The target is a DUF6950 domain-containing protein from Hyphomicrobiales.

Target sequence: MLVTFLADLARRPFRWGECDCSLIIADWWRVNHGVDPAAHLRGTYADEPACEALLAREGGRRALVTRLATSVGALPTDTPSPGDFGVVSGGVVTEMPAIMTPDGKWAVKSRRGLIVFAPAEINASWRI

Starting nanobody, numbered sequentially along its chain: QVQLVESGGGLVQAGDSLRLACAASGITSSYYTMGWFRQAPGKEREYIARIYTVFGDTYYADSVKGRYTISRDNAKNTAYLQMNSLKPEDTANYYCAASLELPPYFEEEDVDYWGQGTQVTVSS

Modelled complex:
Amino acid sequence: MLVTFLADLARRPFRWGECDCSLIIADWWRVNHGVDPAAHLRGTYADEPACEALLAREGGRRALVTRLATSVGALPTDTPSPGDFGVVSGGVVTEMPAIMTPDGKWAVKSRRGLIVFAPAEINASWRI
Amino acid sequence: QVQLVESGGGLVQAGDSLRLACAASGITSSYYTMGWFRQAPGKEREYIARIYTVFGDTYYADSVKGRYTISRDNAKNTAYLQMNSLKPEDTANYYCAASLELPPYFEEEDVDYWGQGTQVTVSS
Repeated sequence: MLVTFLADLARRPFRWGECDCSLIIADWWRVNHGVDPAAHLRGTYADEPACEALLAREGGRRALVTRLATSVGALPTDTPSPGDFGVVSGGVVTEMPAIMTPDGKWAVKSRRGLIVFAPAEINASWRI
Repeated sequence: QVQLVESGGGLVQAGDSLRLACAASGITSSYYTMGWFRQAPGKEREYIARIYTVFGDTYYADSVKGRYTISRDNAKNTAYLQMNSLKPEDTANYYCAASLELPPYFEEEDVDYWGQGTQVTVSS
């Protein structure tokens, strides 16, 4: 399930309010638990300025992901395992929503595609 | 230093097969994209095929679907392009390409590194 989800995520085009950097966490939760923590966000923004305005109101990506995770009762963890999700930083990304790969790296969805890397910091993480 | 080195080009007859290889070195990421583009004389460079490393998923341009197969030897960091049922219109300079990301469409703007090209000439 994890490998298939990540491969499909790589091939799907990035779309604000549908398949973007933040919504992949909600998609992954829905695949695993049948509940969409971001249902209220889908389709409410369609471009980068609208997404930035939403993020500013939410207090940033980390705050948004934390609120979504809390809303569905996701358990925080300091020792994430493959398939767990979180917010990571490193290289050219800062506080980006991410999913841990089978080999212990982290995948983020960007406008250019899926990026898989070893982050410098795991800002927060939760069990899937 | 990332380097992509193509090999396997040459002169063949219509209906023949040919296998191109692209050896990649200097890429430190395990997740990246390798692929092929070609440029016929007087034409713009066109996308042919790509493979996501690790996942192994392959994708093809409609112009070569069913005739070309992309594959990868993980141990050698080498991508291969098997070209079957070659036609004179397949004559082109073939370029290996790599992206450090996994783009959903493999366009020229997604390419981080290019090879030098290898010529394939298909005579009628």

All structures and binding effects described here were predicted by computation, and none were measured.

## Variant 1: F55N

The mutation F55N, in the binder's CDR2 loop, was predicted to be highly damaging. In the starting design, Phe55 rested against Val3, Leu6 and Ala7, a hydrophobic patch on a target helix. With asparagine there, the binder could not be placed reliably on the target. A small polar amide probably could not cover that patch as the aromatic ring had, and Phe55 stayed.

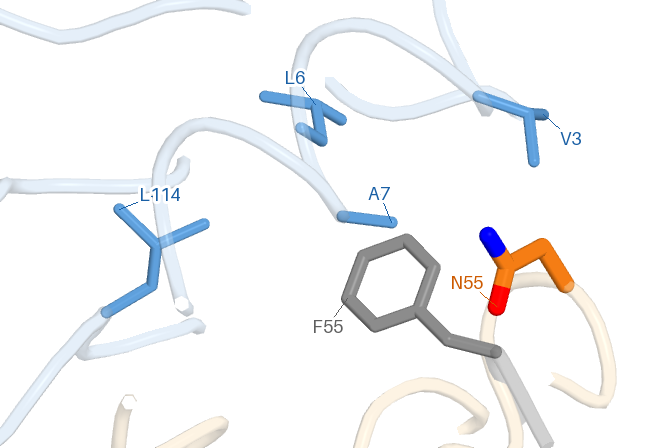
F55N beside target Val3, Leu6, Ala7 and Leu114, with the old side chain in gray, the new one in orange and target residues in blue. Throughout, dashed lines are the polar contacts of just the one model drawn; the description keeps to bonds found in a majority of the models.

## Variant 2: Y31F and Y105H

Pairing Y31F in CDR1 with Y105H in CDR3 made predicted binding much weaker than that of the starting design. The binder's Tyr31 had hydrogen-bonded to target Asp103 and packed against both Asp103 and Val116, while its Tyr105 lay on target Pro13. The variant had no convincing bound arrangement. Phenylalanine lacks the hydroxyl needed for that hydrogen bond, a plausible cost, although the histidine may also have contributed.

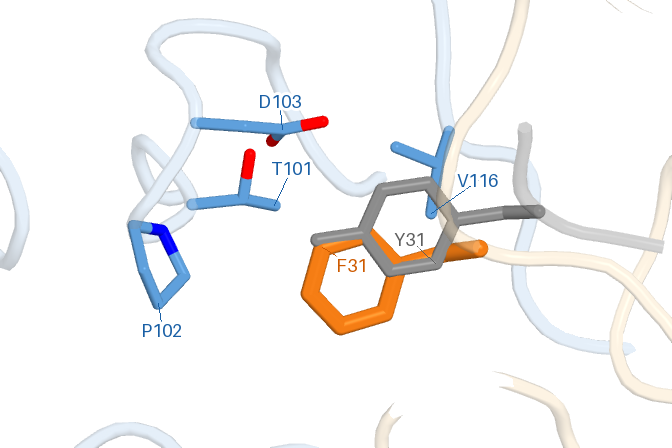
Y31F with target Thr101, Pro102, Asp103 and Val116.

## Variant 3: Y31V and Y105W

A different pair at the same positions, Y31V and Y105W, was far inferior to the starting design by the score. No dependable complex emerged. Valine has neither the reach nor the hydroxyl that tyrosine offered target Asp103, and tryptophan would put a larger ring beside target Pro13. Either change could have been responsible.

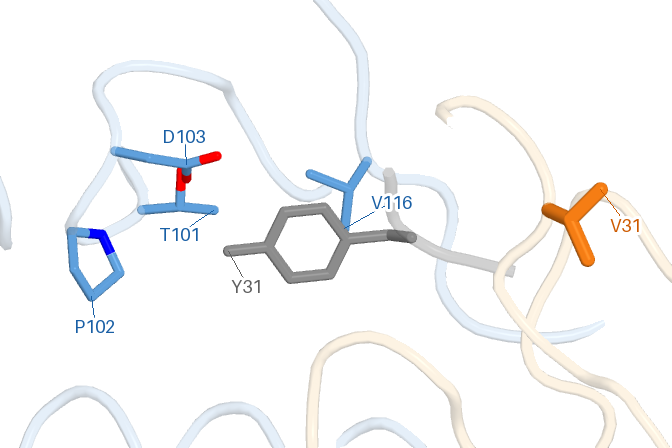
Y31V, laid onto the earlier design's pose, near target Thr101, Pro102, Asp103 and Val116.

## Variant 4: P104E

On its own, the CDR3 mutation P104E was predicted to be strongly deleterious. The binder's Pro104 had nestled against target Arg11, Arg12 and Pro13, where a helix gives way to a loop. Glutamate might seem a natural partner for those arginines, yet the binder's placement became uncertain. This suggests that compact nonpolar packing mattered more here than an opposite charge.

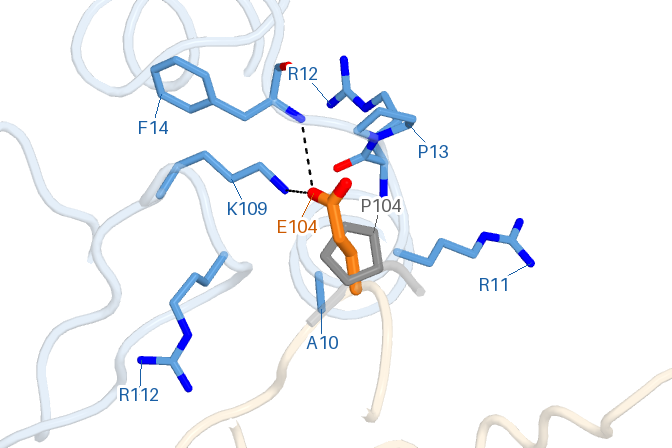
P104E among target residues including Arg11, Arg12, Pro13 and Arg112.

## Variant 5: S30E and Y31L

Predicted binding fell far below that of the starting design with S30E and Y31L in CDR1. Ser30 had hydrogen-bonded to target Lys105, which Glu30 only grazed, and Leu31 kept none of the tyrosine's contacts.

The binder's neighboring Tyr32 took over the interactions with target Asp103 and Val116, but CDR3 lost packing against target Ala10, Arg12 and Arg112. Binder Arg50 also came close to the like-charged target Arg11. The disturbance thus seemed to spread well beyond the mutated loop.

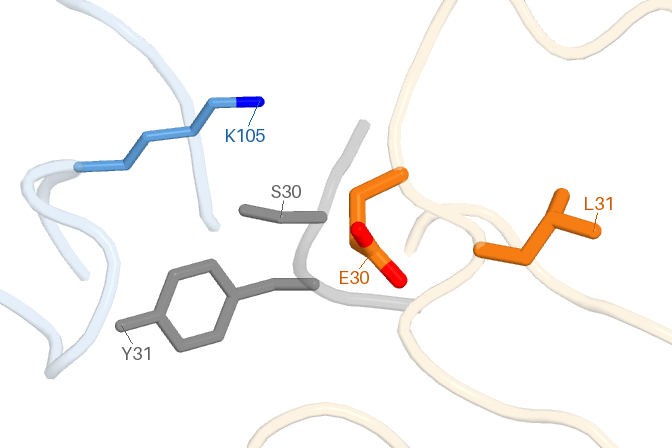
Y31L and S30E with target Lys105, the old binder laid onto the new pose.

## Variant 6: S29V and Y31E

Together, S29V and Y31E were predicted to be severely damaging, so the starting design remained the best so far. The binder's Ser29 had only brushed target Val116, whereas its Tyr31 had bonded to target Asp103. A glutamate facing that aspartate could be repelled, but with two mutations and no trustworthy model of the complex, this remained a guess.

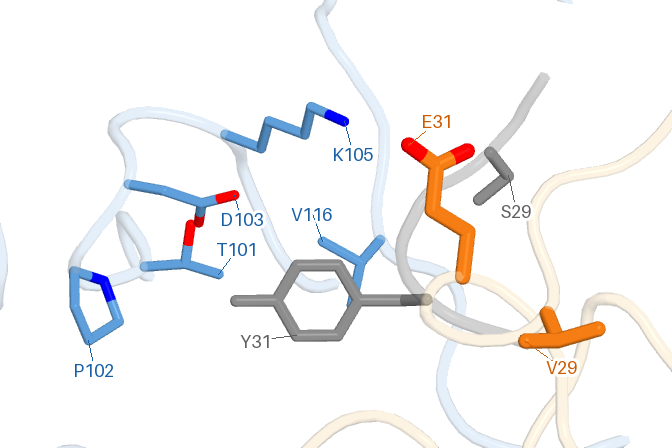
Y31E and S29V, laid onto the earlier design's pose, near target Asp103, Lys105 and Val116.

## Variant 7: Y59R

The CDR2 mutation Y59R was predicted to be beneficial, and this variant became the best design so far. Tyr59 had packed against target Arg11 and hydrogen-bonded to it. Arg59 hardly met that residue, and the binder's Asp57 packed against it instead.

An acidic neighbor suits an arginine, which may have helped. Still, the contacts did not fully explain the gain, since the mutation removed a hydrogen bond and placed one positive charge near another.

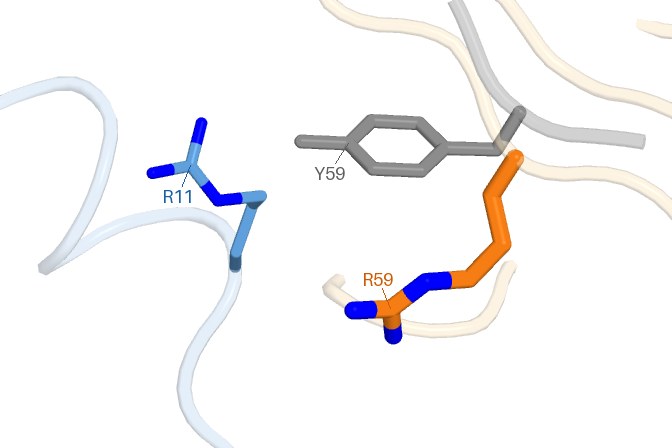
Y59R beside target Arg11.

## Variant 8: S30D and P104L

Adding S30D and P104L to the Y59R design gave much weaker predicted binding. Ser30, by now in only glancing contact with target Asp103, became a negative charge close to that acidic residue. Leu104 packed against target Arg11 and Pro13, though no longer Arg12, and formed a backbone-to-backbone hydrogen bond with target Arg112.

Other contacts shifted too. Target Arg112 gained a salt bridge with binder Glu109 but lost packing with Glu101 and a hydrogen bond with Asp110. Repulsion at position 30 was a plausible cause of the decline, but its effect could not be separated from the leucine's.

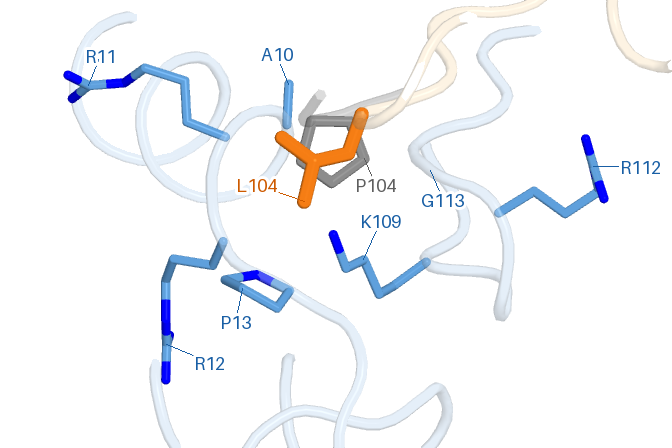
P104L among target residues including Arg11, Arg12, Pro13 and Arg112.

## Variant 9: Y105V

Y105V in CDR3 was predicted to be tolerated, leaving the variant about level with the best design so far. Valine gave up the tyrosine's packing against target Pro13, while binder Tyr31 picked up a contact with target Thr101. The ring at position 105 therefore appeared dispensable. With no clear gain, the mutation was not carried forward.

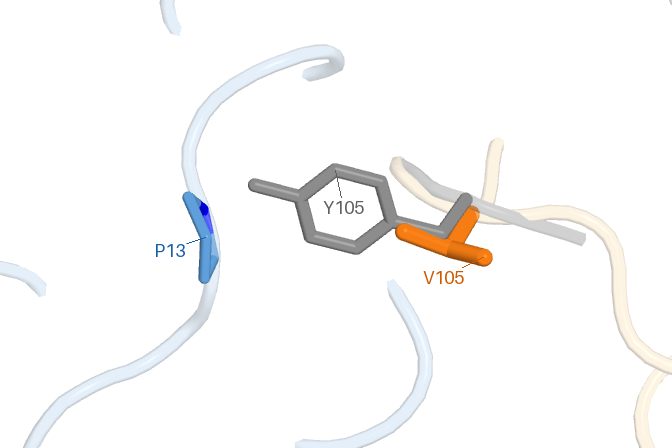
Y105V beside target Pro13.

## Variant 10: Y31I

By the score, the single mutation Y31I was far inferior to the Y59R design. Ile31 made no lasting contact with the target, and binder Tyr32 again stepped in at target Asp103 and Val116. Meanwhile, binder Tyr52 lost its hydrogen bond to the backbone of target Ala10, and Pro104 lost its packing against target Arg12.

This variant isolated position 31. It suggested that a neighboring tyrosine could replace the local contacts only at a cost to the fit elsewhere.

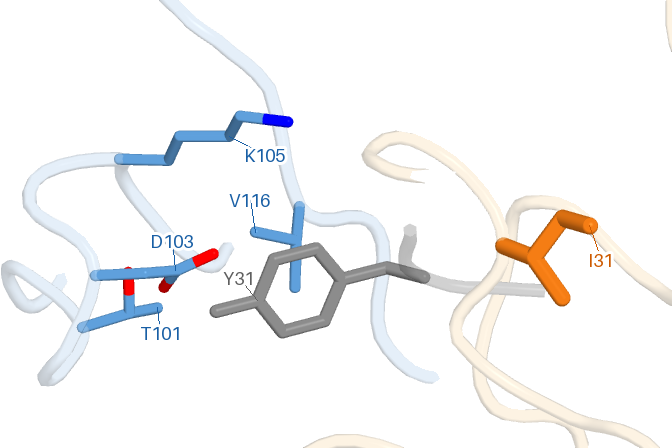
Y31I with target Thr101, Asp103, Lys105 and Val116.

## Variant 11: S30Y and P104K

The combination of S30Y and P104K was predicted to be highly deleterious, and it yielded no credible binding geometry. Lysine would bring a positive charge to the spot where proline had packed against target Arg11, Arg12 and Pro13. Tyrosine would add bulk where serine had just skimmed target Asp103. Repulsion, crowding or both may have been at work.

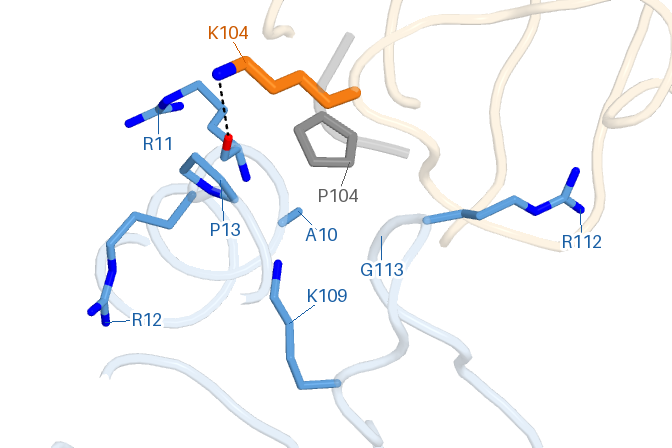
P104K among target residues including Arg11, Arg12, Pro13 and Arg112.

## Variant 12: Y31V and P103T

With Y31V in CDR1 and P103T in CDR3, predicted binding was much weaker than for the best design so far. The binder's Pro103 had made only faint contact with target Ala10, Arg112 and Gly113, and the variant could not be positioned with confidence. Losing Tyr31 was the likelier problem, given Y31I, although removing a proline could also have loosened CDR3.

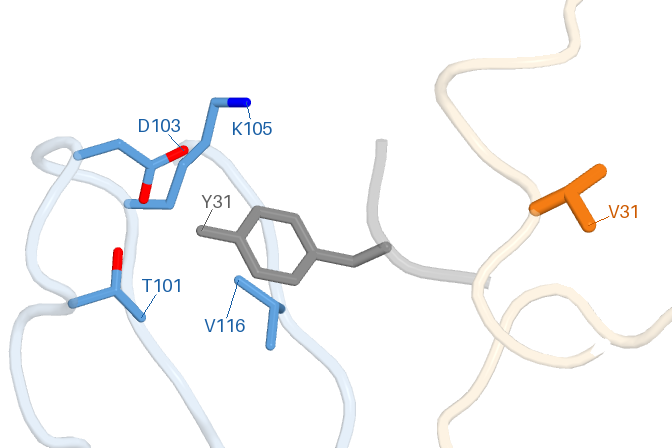
Y31V, laid onto the earlier design's pose, near target Thr101, Asp103, Lys105 and Val116.

## Variant 13: P103L and P104V

Replacing both CDR3 prolines, through P103L and P104V, was predicted to be advantageous. Leu103 packed against target Arg112, which the proline had scarcely reached. Val104 kept the contacts with target Arg11 and Pro13 and added a backbone-to-backbone hydrogen bond with Arg112. Unlike proline, valine has a backbone NH to donate, which may explain that bond.

Elsewhere, binder Phe55 gained packing against target Ala10. Target Arg112 exchanged a hydrogen bond with binder Asp110 for packing, and lost a salt bridge with binder Asp112. Neither mutation could be credited alone, and variant 8 had shown that the new backbone bond did not guarantee a gain. Both joined Y59R in the best design so far.

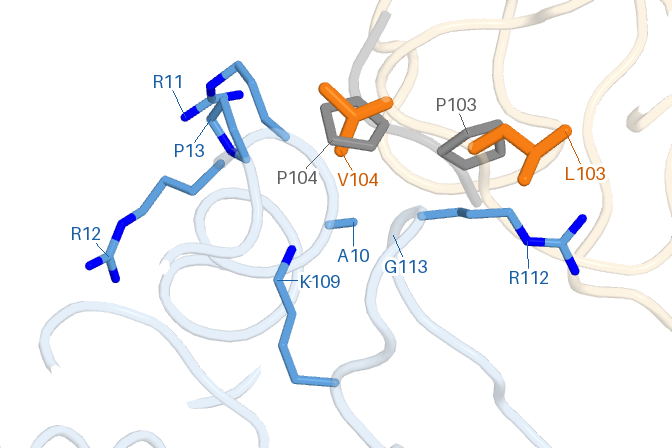
P104V and P103L among target residues including Arg11, Pro13 and Arg112.

## Variant 14: R59T

In this new background, R59T was predicted to be neutral. The binder's Arg59 had been at the very edge of contact with target Arg11, and threonine made no consistent contact at all. Little seemed to be lost or gained, so arginine stayed.

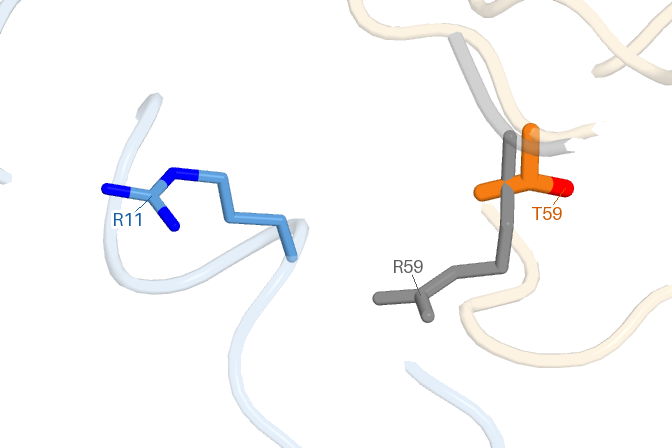
R59T beside target Arg11.

## Variant 15: T53W and R59F

Two CDR2 mutations, T53W and R59F, made predicted binding stronger than that of the best design so far, and both were kept. Phe59 packed against target Arg11, a pairing that suits an aromatic face and a positively charged side chain. Trp53, like the threonine before it, had no stable contact with the target, so any effect it had was probably indirect.

Binder Tyr31 gained packing against target Thr101 and Lys105, and Leu102 replaced Phe55 against target Ala10, while Tyr105 left target Pro13. The Phe59 contact was an appealing explanation, but neither mutation was tested alone, and the original aromatic Tyr59 had been inferior to arginine by the score.

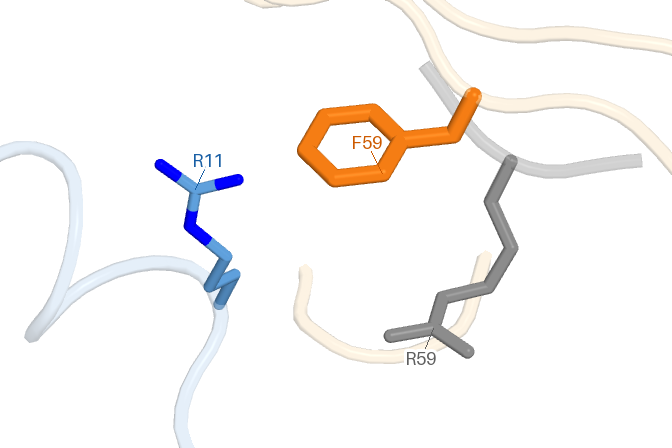
R59F beside target Arg11.

## The final design

Variant 15 was the best overall, far superior to the starting nanobody by the score, and its modelled interface was a confident one. It carried T53W, Y59F (by way of arginine), P103L and P104V.

Final sequence: QVQLVESGGGLVQAGDSLRLACAASGITSSYYTMGWFRQAPGKEREYIARIYWVFGDTFYADSVKGRYTISRDNAKNTAYLQMNSLKPEDTANYYCAASLELLVYFEEEDVDYWGQGTQVTVSS

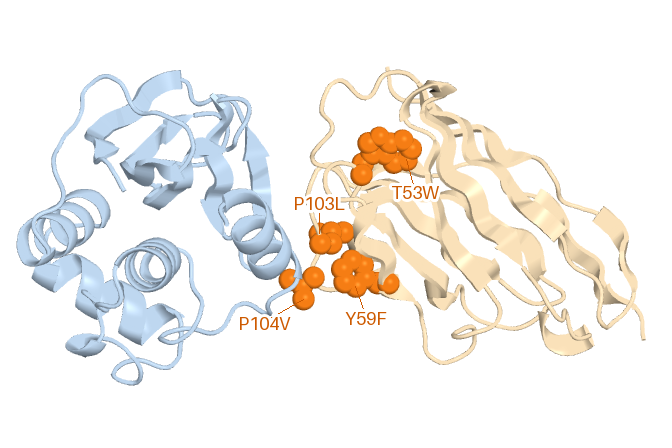
The final complex, with the target in pale blue, the binder in pale orange and the side chains that differ from the start as orange spheres.

## What this target wants from a binder

The predictions favored keeping two aromatic anchors. Binder Tyr31 hydrogen-bonded to target Asp103 and lay against Thr101, Lys105 and Val116, and every variant that replaced it fared much worse. Binder Phe55 covered target Val3, Leu6 and Ala7, where a large hydrophobic side chain appeared to be needed.

Around target Arg11, the favored design combined aromatic packing from Tyr52 and Phe59 with a salt bridge from Asp57, although position 59 accepted quite different side chains. In CDR3, acidic Glu101 and Asp110 formed salt bridges with target Arg112. Nonpolar Leu102, Leu103 and Val104 supplied packing, with backbone hydrogen bonds from Leu102 to target Leu114 and from Val104 to target Arg112. Binder positions 52, 57, 101, 102 and 110 were never mutated, so their roles rested on modelled contacts alone. The ring of Tyr105 seemed to matter little.

The predictions argued against a small polar residue at binder position 55 and against glutamate at 104. Less certainly, because the evidence came from paired mutations, they also disfavored lysine at 104 and an acidic residue at 30, near target Asp103.